Substitutions in a nanobody designed against a PIN family toxin

The target was the PIN family toxin component of a toxin-antitoxin system from the Terrabacteria group.

Target sequence: MRVLIDTNILISALLFPSSVPARALLRAVSEDELVLCDQNIAELREVLRRKAPARLPAAEALLAELSYELIPAVVNTQKTIRDEKDQPILNAAVLYEVDAVVTGDKDFLSLGLARPRCLTAAQYLRKEW

Starting nanobody, numbered sequentially along the chain rather than by an antibody scheme: DVQLVESGGGLVQAGGSLRVSCAASGRTKSIYFLGWFRQAPGKEREFVAAILYLFGTTYYADSVKGRFTISRDSAKNTVYLQMNSLKPEDTAVYYCAALTNIDADDPDRPEDYDYWGQGTQVTVSS

Structure prediction before any mutation:
Amino acid sequence: MRVLIDTNILISALLFPSSVPARALLRAVSEDELVLCDQNIAELREVLRRKAPARLPAAEALLAELSYELIPAVVNTQKTIRDEKDQPILNAAVLYEVDAVVTGDKDFLSLGLARPRCLTAAQYLRKEW
Amino acid sequence: DVQLVESGGGLVQAGGSLRVSCAASGRTKSIYFLGWFRQAPGKEREFVAAILYLFGTTYYADSVKGRFTISRDSAKNTVYLQMNSLKPEDTAVYYCAALTNIDADDPDRPEDYDYWGQGTQVTVSS
């Protein structure tokens, strides 16, 4: 399965390595195929720069160690998600045939798509999806 | 599968230092904890130290805290155990082990580890 991990999951994993989000990231790396969108990586860096700049070196070390497929955010005119900032990430997930998006974002979780399936970290870990 | 190869064991005087290494290969992305255990003759295998492989968080048995340091070189897929202030009681075969079940709560239970190295002998003389 090709699994896209959202920015907030990456932040939570970095800050709390034994947490449910951290375990979801590890599962994507070890049992599935990790996908990251370039916009999610840029958002991770910006959030850390503003709120926890001491954590930036650890985040860069993590990104350098992860084995992942990088996909570009895809800008278009067709709106299918409420939060316009998330549309390019959703477009990329659809275009690059991502199987699942692991996220805490209600706008993603409410879409009801068959592919990508949008899951919380807990749902992804339960293998009931 | 994960394969683990220890190296760096040997004979050292009490109070001395030694570094043992564990080279990991195969499906190394599946490693949740990488741990060191040791076994002296006639004793059960005991926990020494572990590292949360991806994130680098470290765990130590009380008997080695402040003397031993576990670390990881991600470029080489190698975990090190730096052993300082060695005592005769540290004499054992040291085993590297990998725990791959992400549902495990504690890194200190040898029965939870899926893959084991062959071991390296550490002997501390008085």

All structures and binding outcomes described here were computed, and none was measured.

1. The first trial made the substitution L52F in CDR2 of the starting design, which served as the template. The binder's L52 lay against P17, in a loop of the target. L52F seemed, in the prediction, to diminish affinity, and it was not retained. The variant could not be placed on the target with confidence, so its contacts were unknown. Phenylalanine is as nonpolar as leucine but larger and more rigid, and the space beside the proline may have been too tight for it.

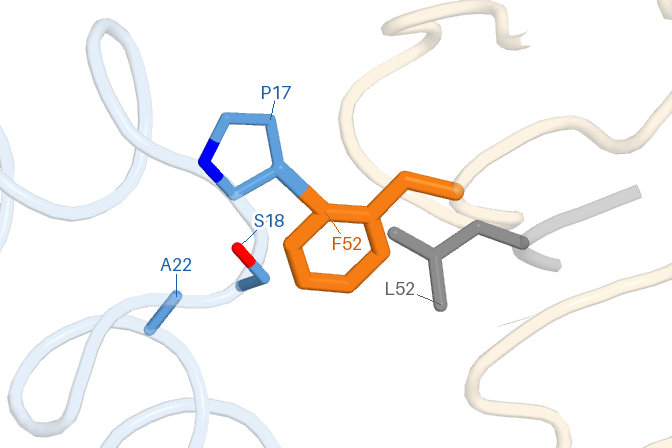
Close-up of L52F with target residues P17, S18 and A22; in all close-ups the old side chain is gray, the new one orange and the target's residues blue. Here and below, any dashes link polar atoms that lie close in one sampled model; the description keeps to bonds found in a majority of the models.

2. Y32L altered a CDR1 residue that rested on L26, in a helix of the target. The binder carrying this substitution was predicted to underperform the template and was set aside. No reliable binding arrangement emerged for it. Although one leucine might seem a natural partner for another, the new side chain was shorter than tyrosine and lacked a polar tip, and either difference could have mattered.

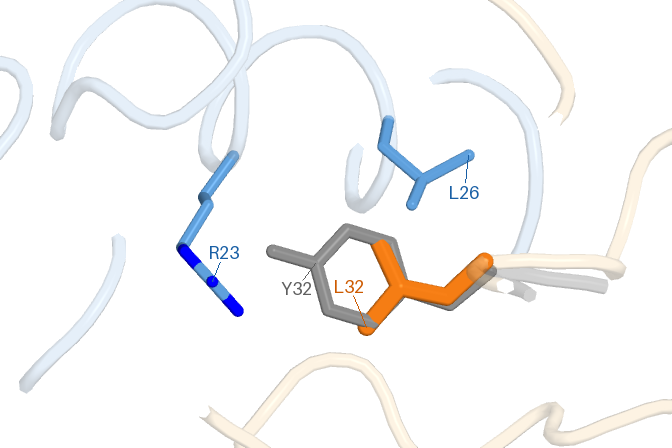
Close-up of Y32L with target residues R23 and L26.

3. D112E lengthened an acidic side chain in CDR3 that had no consistent contact with the target. If tested, this variant would be expected to come out about level with the template, which was therefore kept. The glutamate likewise found no lasting partner on the target. A substitution that preserved the charge at a position outside the interface presumably had little to act on.

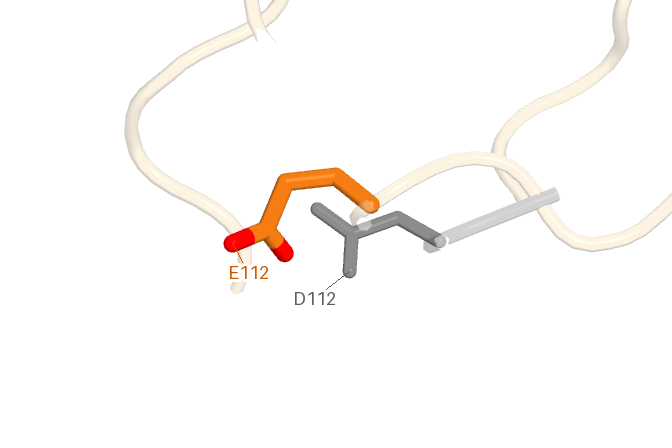
Close-up of D112E, with no target residue near enough to be drawn.

4. Y32D replaced the binder's tyrosine, which lay against the target's L26, with a short acidic residue. Introducing it lowered the predicted affinity, and the tyrosine stayed. The model left the position of this variant on the target uncertain. The nearby target residue R23 might have offered a salt bridge, but any such attraction evidently did not make up for the change. Aspartate has little hydrocarbon with which to cover a leucine, and its charge is costly to shield from water.

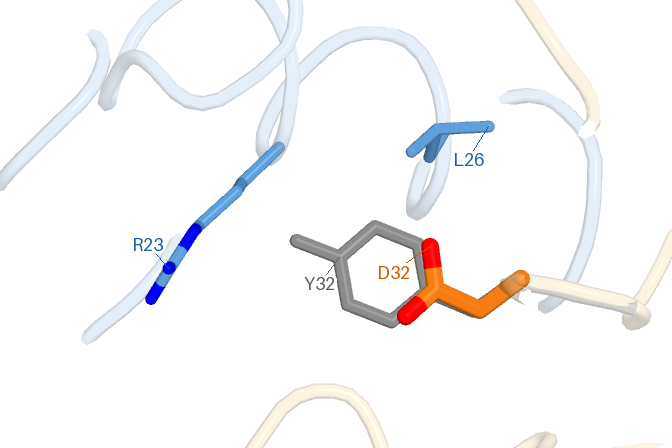
Close-up of Y32D, with the variant laid onto the earlier design's pose and target residues R23 and L26 drawn.

5. I102F was made in CDR3, where the binder's isoleucine nestled against R23, L26 and R27 along one face of a target helix. The computed verdict was a loss, and the template was unchanged. No dependable model of the complex was obtained. The compact, branched isoleucine probably suited the surface formed by the leucine and the hydrocarbon stems of the two arginines better than a broad, flat ring did.

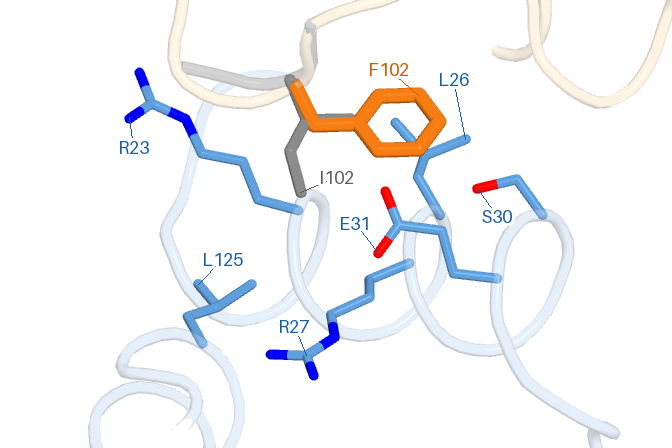
Close-up of I102F with target residues R23, L26, R27, S30, E31 and L125.

6. S30D placed a negative charge in CDR1, where the binder's S30 only grazed a target serine that also happened to be numbered 30. The substitution appeared to weaken predicted binding and was dropped. The variant had no well-defined placement, and so faint an original contact did not explain the loss. A charge at the rim of the interface may have been unfavorable, or the aspartate may have altered the shape of the loop.

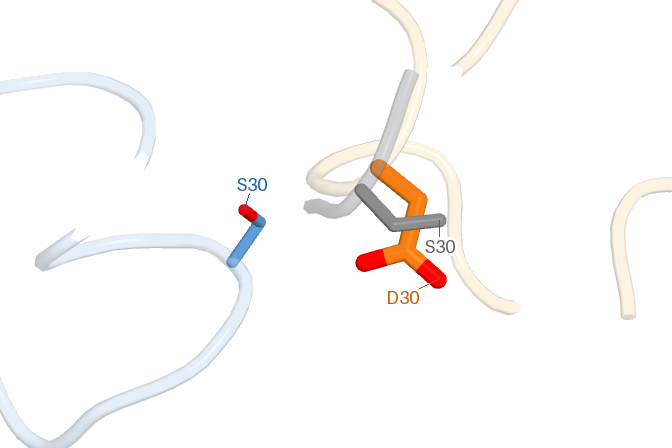
Close-up of the binder's S30D substitution with the target's S30.

7. S30T changed the same binder serine, in marginal contact with the target's S30, by adding a methyl group and keeping the hydroxyl. This variant roughly matched the template in modelled binding and was not adopted. Its placement on the target was uncertain, however, so the tie deserved caution. Taken with the previous trial, it suggested that a small, neutral side chain was more acceptable here than an acidic one.

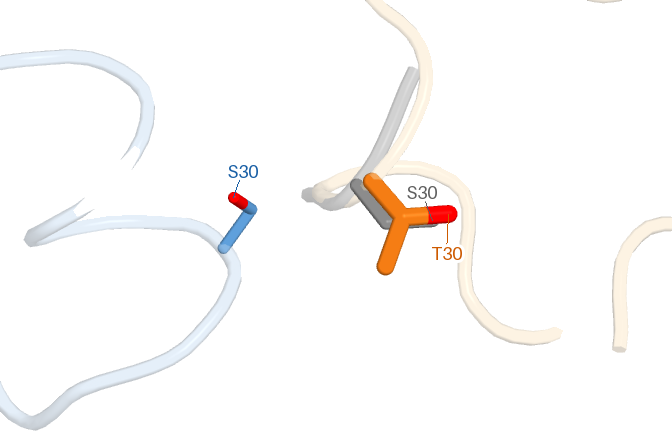
Close-up of the binder's S30T substitution with the target's S30.

8. A104S added a hydroxyl to a CDR3 residue that only brushed the target's R23. In a binding test, the variant would be expected to finish about even with the template, and the alanine was retained. The serine made the same slight contact with R23. Both side chains were small, and the position was probably too peripheral for the added polarity to matter.

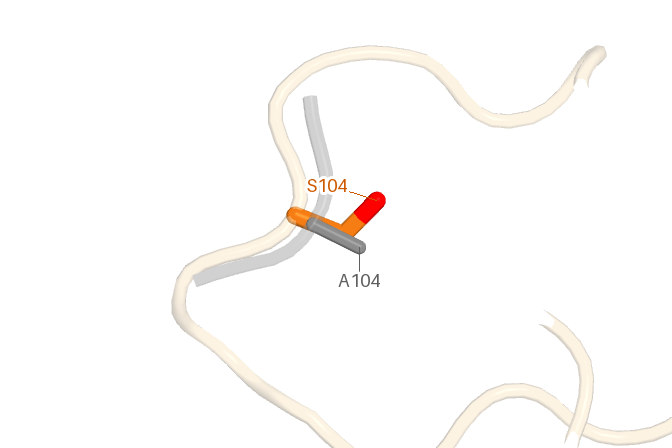
Close-up of A104S, with no target residue near enough to be drawn.

9. Y32R exchanged the CDR1 tyrosine lying against the target's L26 for a long, positively charged residue. Introducing it raised the predicted affinity, and this variant became the template. The arginine kept the contact with L26, although it also brought its charge close to the like charge of the target's R23. The contacts alone therefore did not account for the gain. One reading consistent with all four residues examined here was that the position favored a long side chain with both a nonpolar body and a polar end, which tyrosine and arginine have and leucine and aspartate do not.

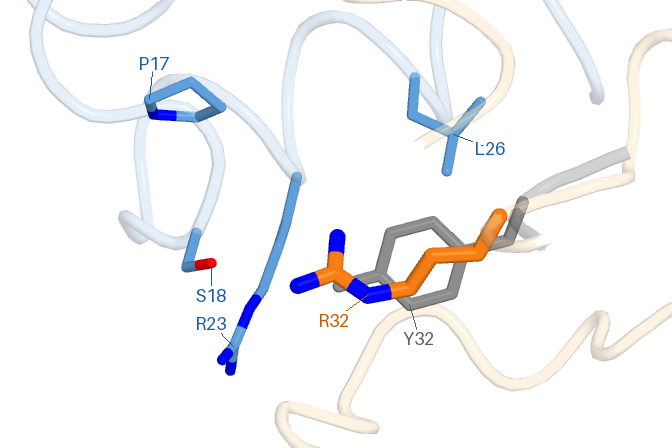
Close-up of Y32R with target residues P17, S18, R23 and L26.

10. L54F was made in CDR2 of the template carrying R32. The binder's L54 sat against two target leucines, L62 in a helix and L66 in a loop. The prediction returned a loss, and L54 was kept. The variant could not be positioned reliably. An aromatic ring is chemically compatible with such a nonpolar patch, so the difficulty may have been one of shape, given the binder residues that surrounded it in this template.

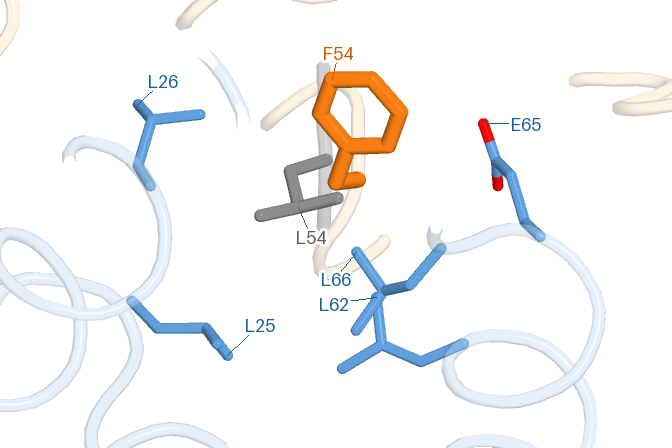
Close-up of L54F with target residues L25, L26, L62, E65 and L66.

11. L52W put the largest aromatic side chain in place of the CDR2 leucine that touched the target's P17. The substitution seemed to diminish modelled affinity greatly and was discarded. No trustworthy arrangement of the complex was found. Together with the loss from phenylalanine in the first trial, albeit on an earlier template, this suggested that the site had room for leucine but not for a bulky ring.

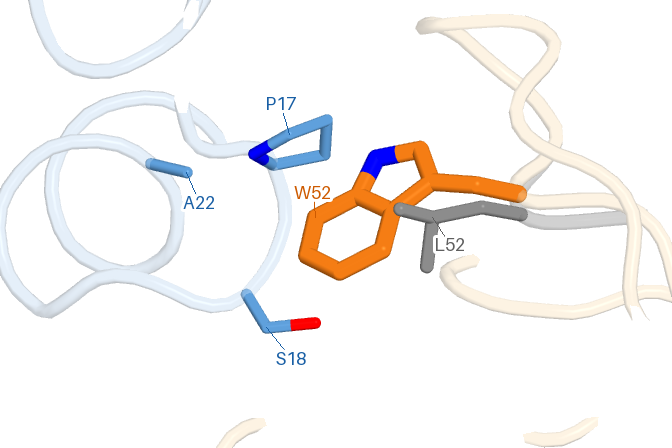
Close-up of L52W with target residues P17, S18 and A22.

12. I102Q replaced the CDR3 isoleucine, which in this template leaned on the target's L26, with a polar amide. The resulting binder was predicted to fall far short of the template and was not carried forward. How it would sit on the target remained unresolved. Glutamine probably made a poor cover for the leucine. Since the nonpolar phenylalanine had also lost, the position appeared to depend on both the hydrophobicity and the compact shape of isoleucine.

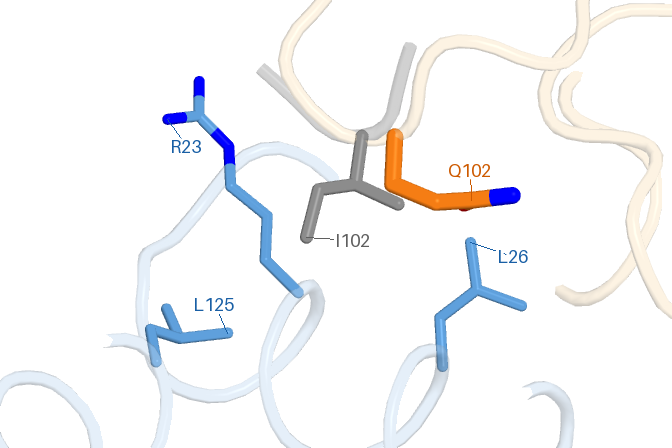
Close-up of I102Q with target residues R23, L26 and L125.

13. F55G removed a CDR2 side chain that was surrounded by the target's A13, P17, A22, L25 and L62. If tested, the variant would be expected to come out far behind the template, so the phenylalanine remained. The model gave no firm placement for it. Those five target residues formed a nonpolar pocket that glycine would have left empty, and the added backbone flexibility may also have loosened the loop.

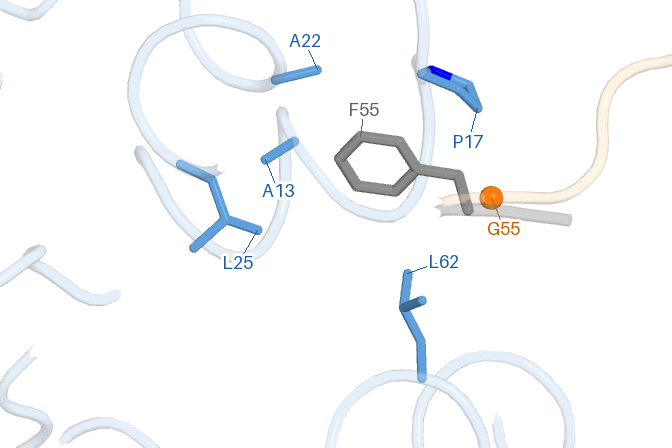
Close-up of F55G with target residues A13, P17, A22, L25 and L62.

14. F55W enlarged the binder's ring in the same target pocket of A13, P17, A22, L25 and L62. Introducing it raised the predicted affinity by a large margin, and the variant became the new template. The tryptophan stayed against P17, A22 and L62, no longer touched L25, and formed hydrogen bonds to the target backbone at A13 and L14. Elsewhere, the binder's R32 gained a hydrogen bond to the backbone of the target's P17. The indole probably succeeded by combining a broad nonpolar face with an NH donor that phenylalanine lacks, and the new bond from R32 may have contributed.

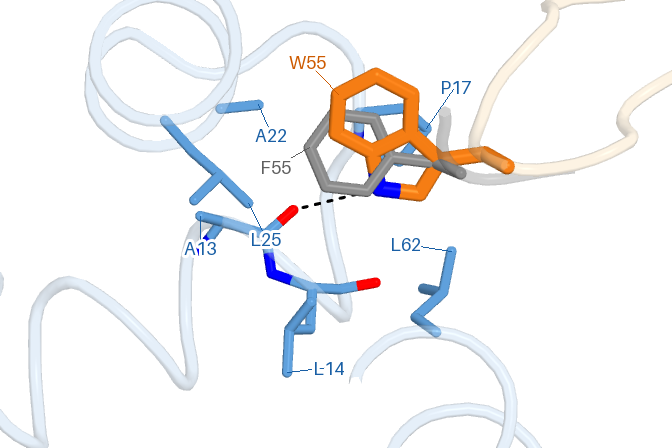
Close-up of F55W with target residues A13, L14, P17, A22, L25 and L62.

15. L54F was tried again, now in the template carrying both R32 and W55, where the binder's L54 still lay against the target's L62 and L66. The computed verdict was a gain, and F54 was carried forward. The ring kept both contacts and extended to the target's L14 and E65, while the neighboring W55 lost its contact with L62. The template differed from that of trial 10 only at position 55, so the predicted value of F54 depended on its neighbor. Tryptophan may have seated the loop in a way that gave the phenylalanine room to cover more of the target.

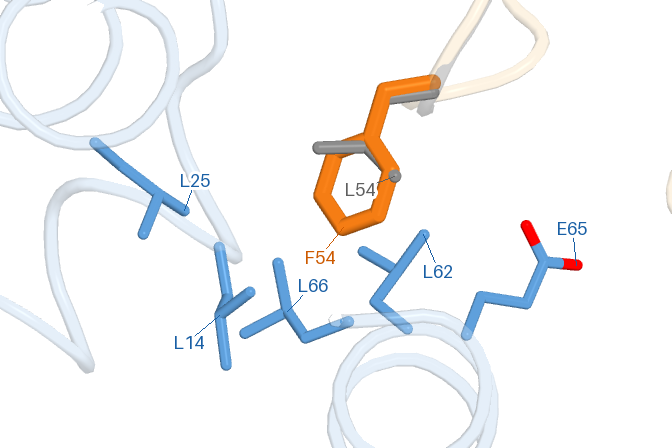
Close-up of L54F with target residues L14, L25, L62, E65 and L66.

16. W55H substituted a smaller, more polar ring for the binder's tryptophan, which in this template donated a hydrogen bond to the backbone of the target's A13 and rested against P17 and A22. The substitution appeared to reduce predicted affinity sharply, and W55 was retained. The variant's binding arrangement could not be established. Histidine can also donate a hydrogen bond, so that ability alone was apparently insufficient. The results with glycine, histidine, phenylalanine and tryptophan together pointed to a pocket that needed a large, mostly nonpolar ring.

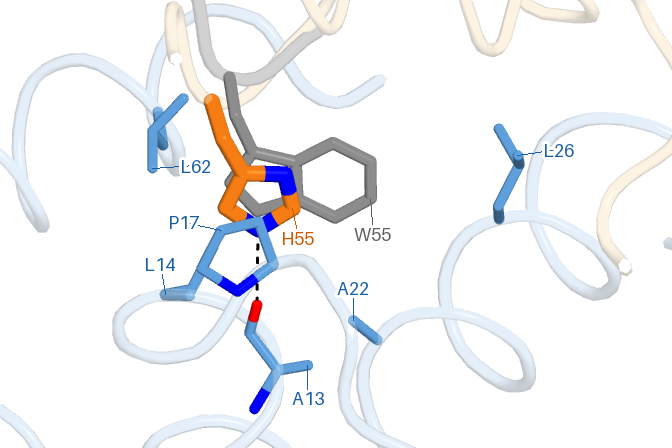
Close-up of W55H with target residues A13, L14, P17, A22, L26 and L62.

17. R109E reversed the charge of a CDR3 residue that made no persistent contact with the target. The binder carrying it was computed to bind about as well as the template, which stayed in place. The glutamate also remained out of steady contact. That even a charge reversal made so little difference suggested that this part of the loop contributed little to recognition.

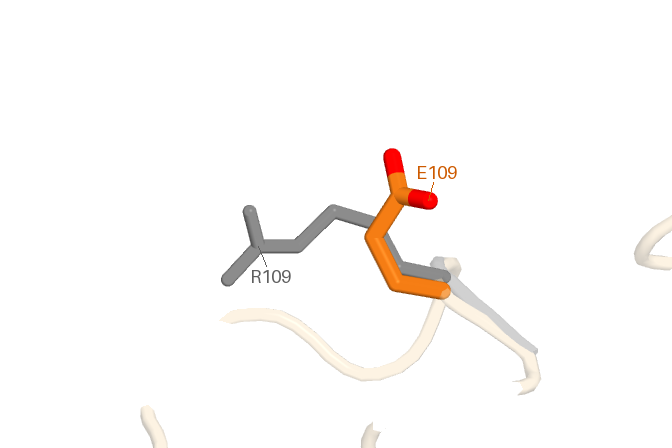
Close-up of R109E, with no target residue near enough to be drawn.

18. T57N exchanged one small polar residue for another at a CDR2 position with no regular partner on the target. If tested, the variant should prove about level with the template, according to the prediction, and it was not adopted. The asparagine came into glancing contact with the target's P17, which was presumably too slight to add anything.

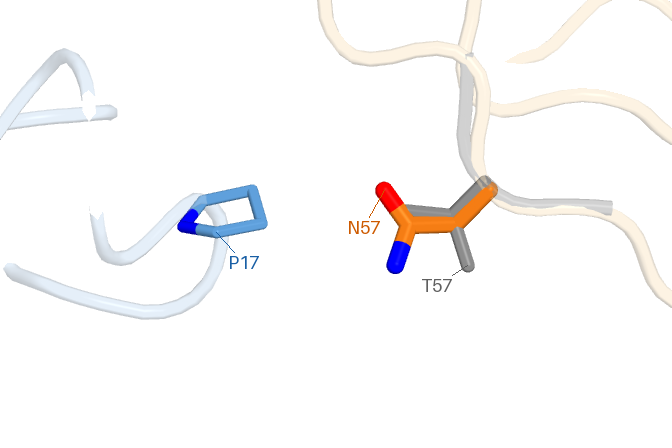
Close-up of T57N with target residue P17.

The best design overall was the one produced in trial 15, carrying Y32R, L54F and F55W. It was predicted to bind far better than the starting nanobody, although its modelled interface was only moderately confident.

Final sequence: DVQLVESGGGLVQAGGSLRVSCAASGRTKSIRFLGWFRQAPGKEREFVAAILYFWGTTYYADSVKGRFTISRDSAKNTVYLQMNSLKPEDTAVYYCAALTNIDADDPDRPEDYDYWGQGTQVTVSS

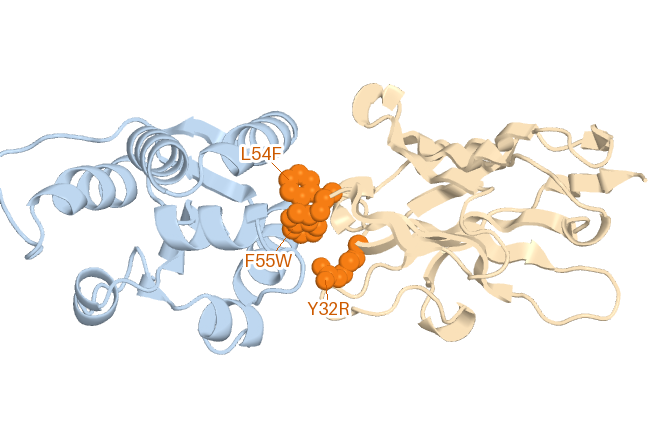
The whole final complex, with the target in pale blue, the binder in pale orange and the side chains that differ from the starting design as orange spheres.

For this target, the predictions favored a binder built around a nonpolar CDR2. At binder position 55 they preferred tryptophan, a large ring that could lie against the target's P17 and A22 while donating a hydrogen bond to the backbone of A13. Position 54 favored phenylalanine across the target's L14, L62, E65 and L66, but only once W55 was present. Position 52 did best with leucine beside the target's P17. The target's L26 was best served from two directions: by a long, polar-tipped arginine at binder position 32, which also bonded to the backbone of P17, and by a compact isoleucine at position 102, which also touched R23.

Further contacts surrounded this core in the final model, although no substitution tested their importance. The binder's R27 formed a hydrogen bond to the backbone of the target's S30, and its K29 touched V29 and bonded to S67. The framework residues R72 and S74 engaged the target's E65 through a salt bridge and a hydrogen bond, respectively. The binder's D103 formed a salt bridge with the target's R23, a role that D105 had filled in the starting design.

The predictions argued against glycine or histidine at binder position 55, bulky aromatic rings at 52, leucine or aspartate at 32, phenylalanine or glutamine at 102, and aspartate at 30. The substitutions tried at 57, 104, 109 and 112, at or beyond the edge of the interface, made little predicted difference. What the models favored was a close nonpolar fit to the target's pocket and neighboring leucines, supported by hydrogen bonds to its backbone.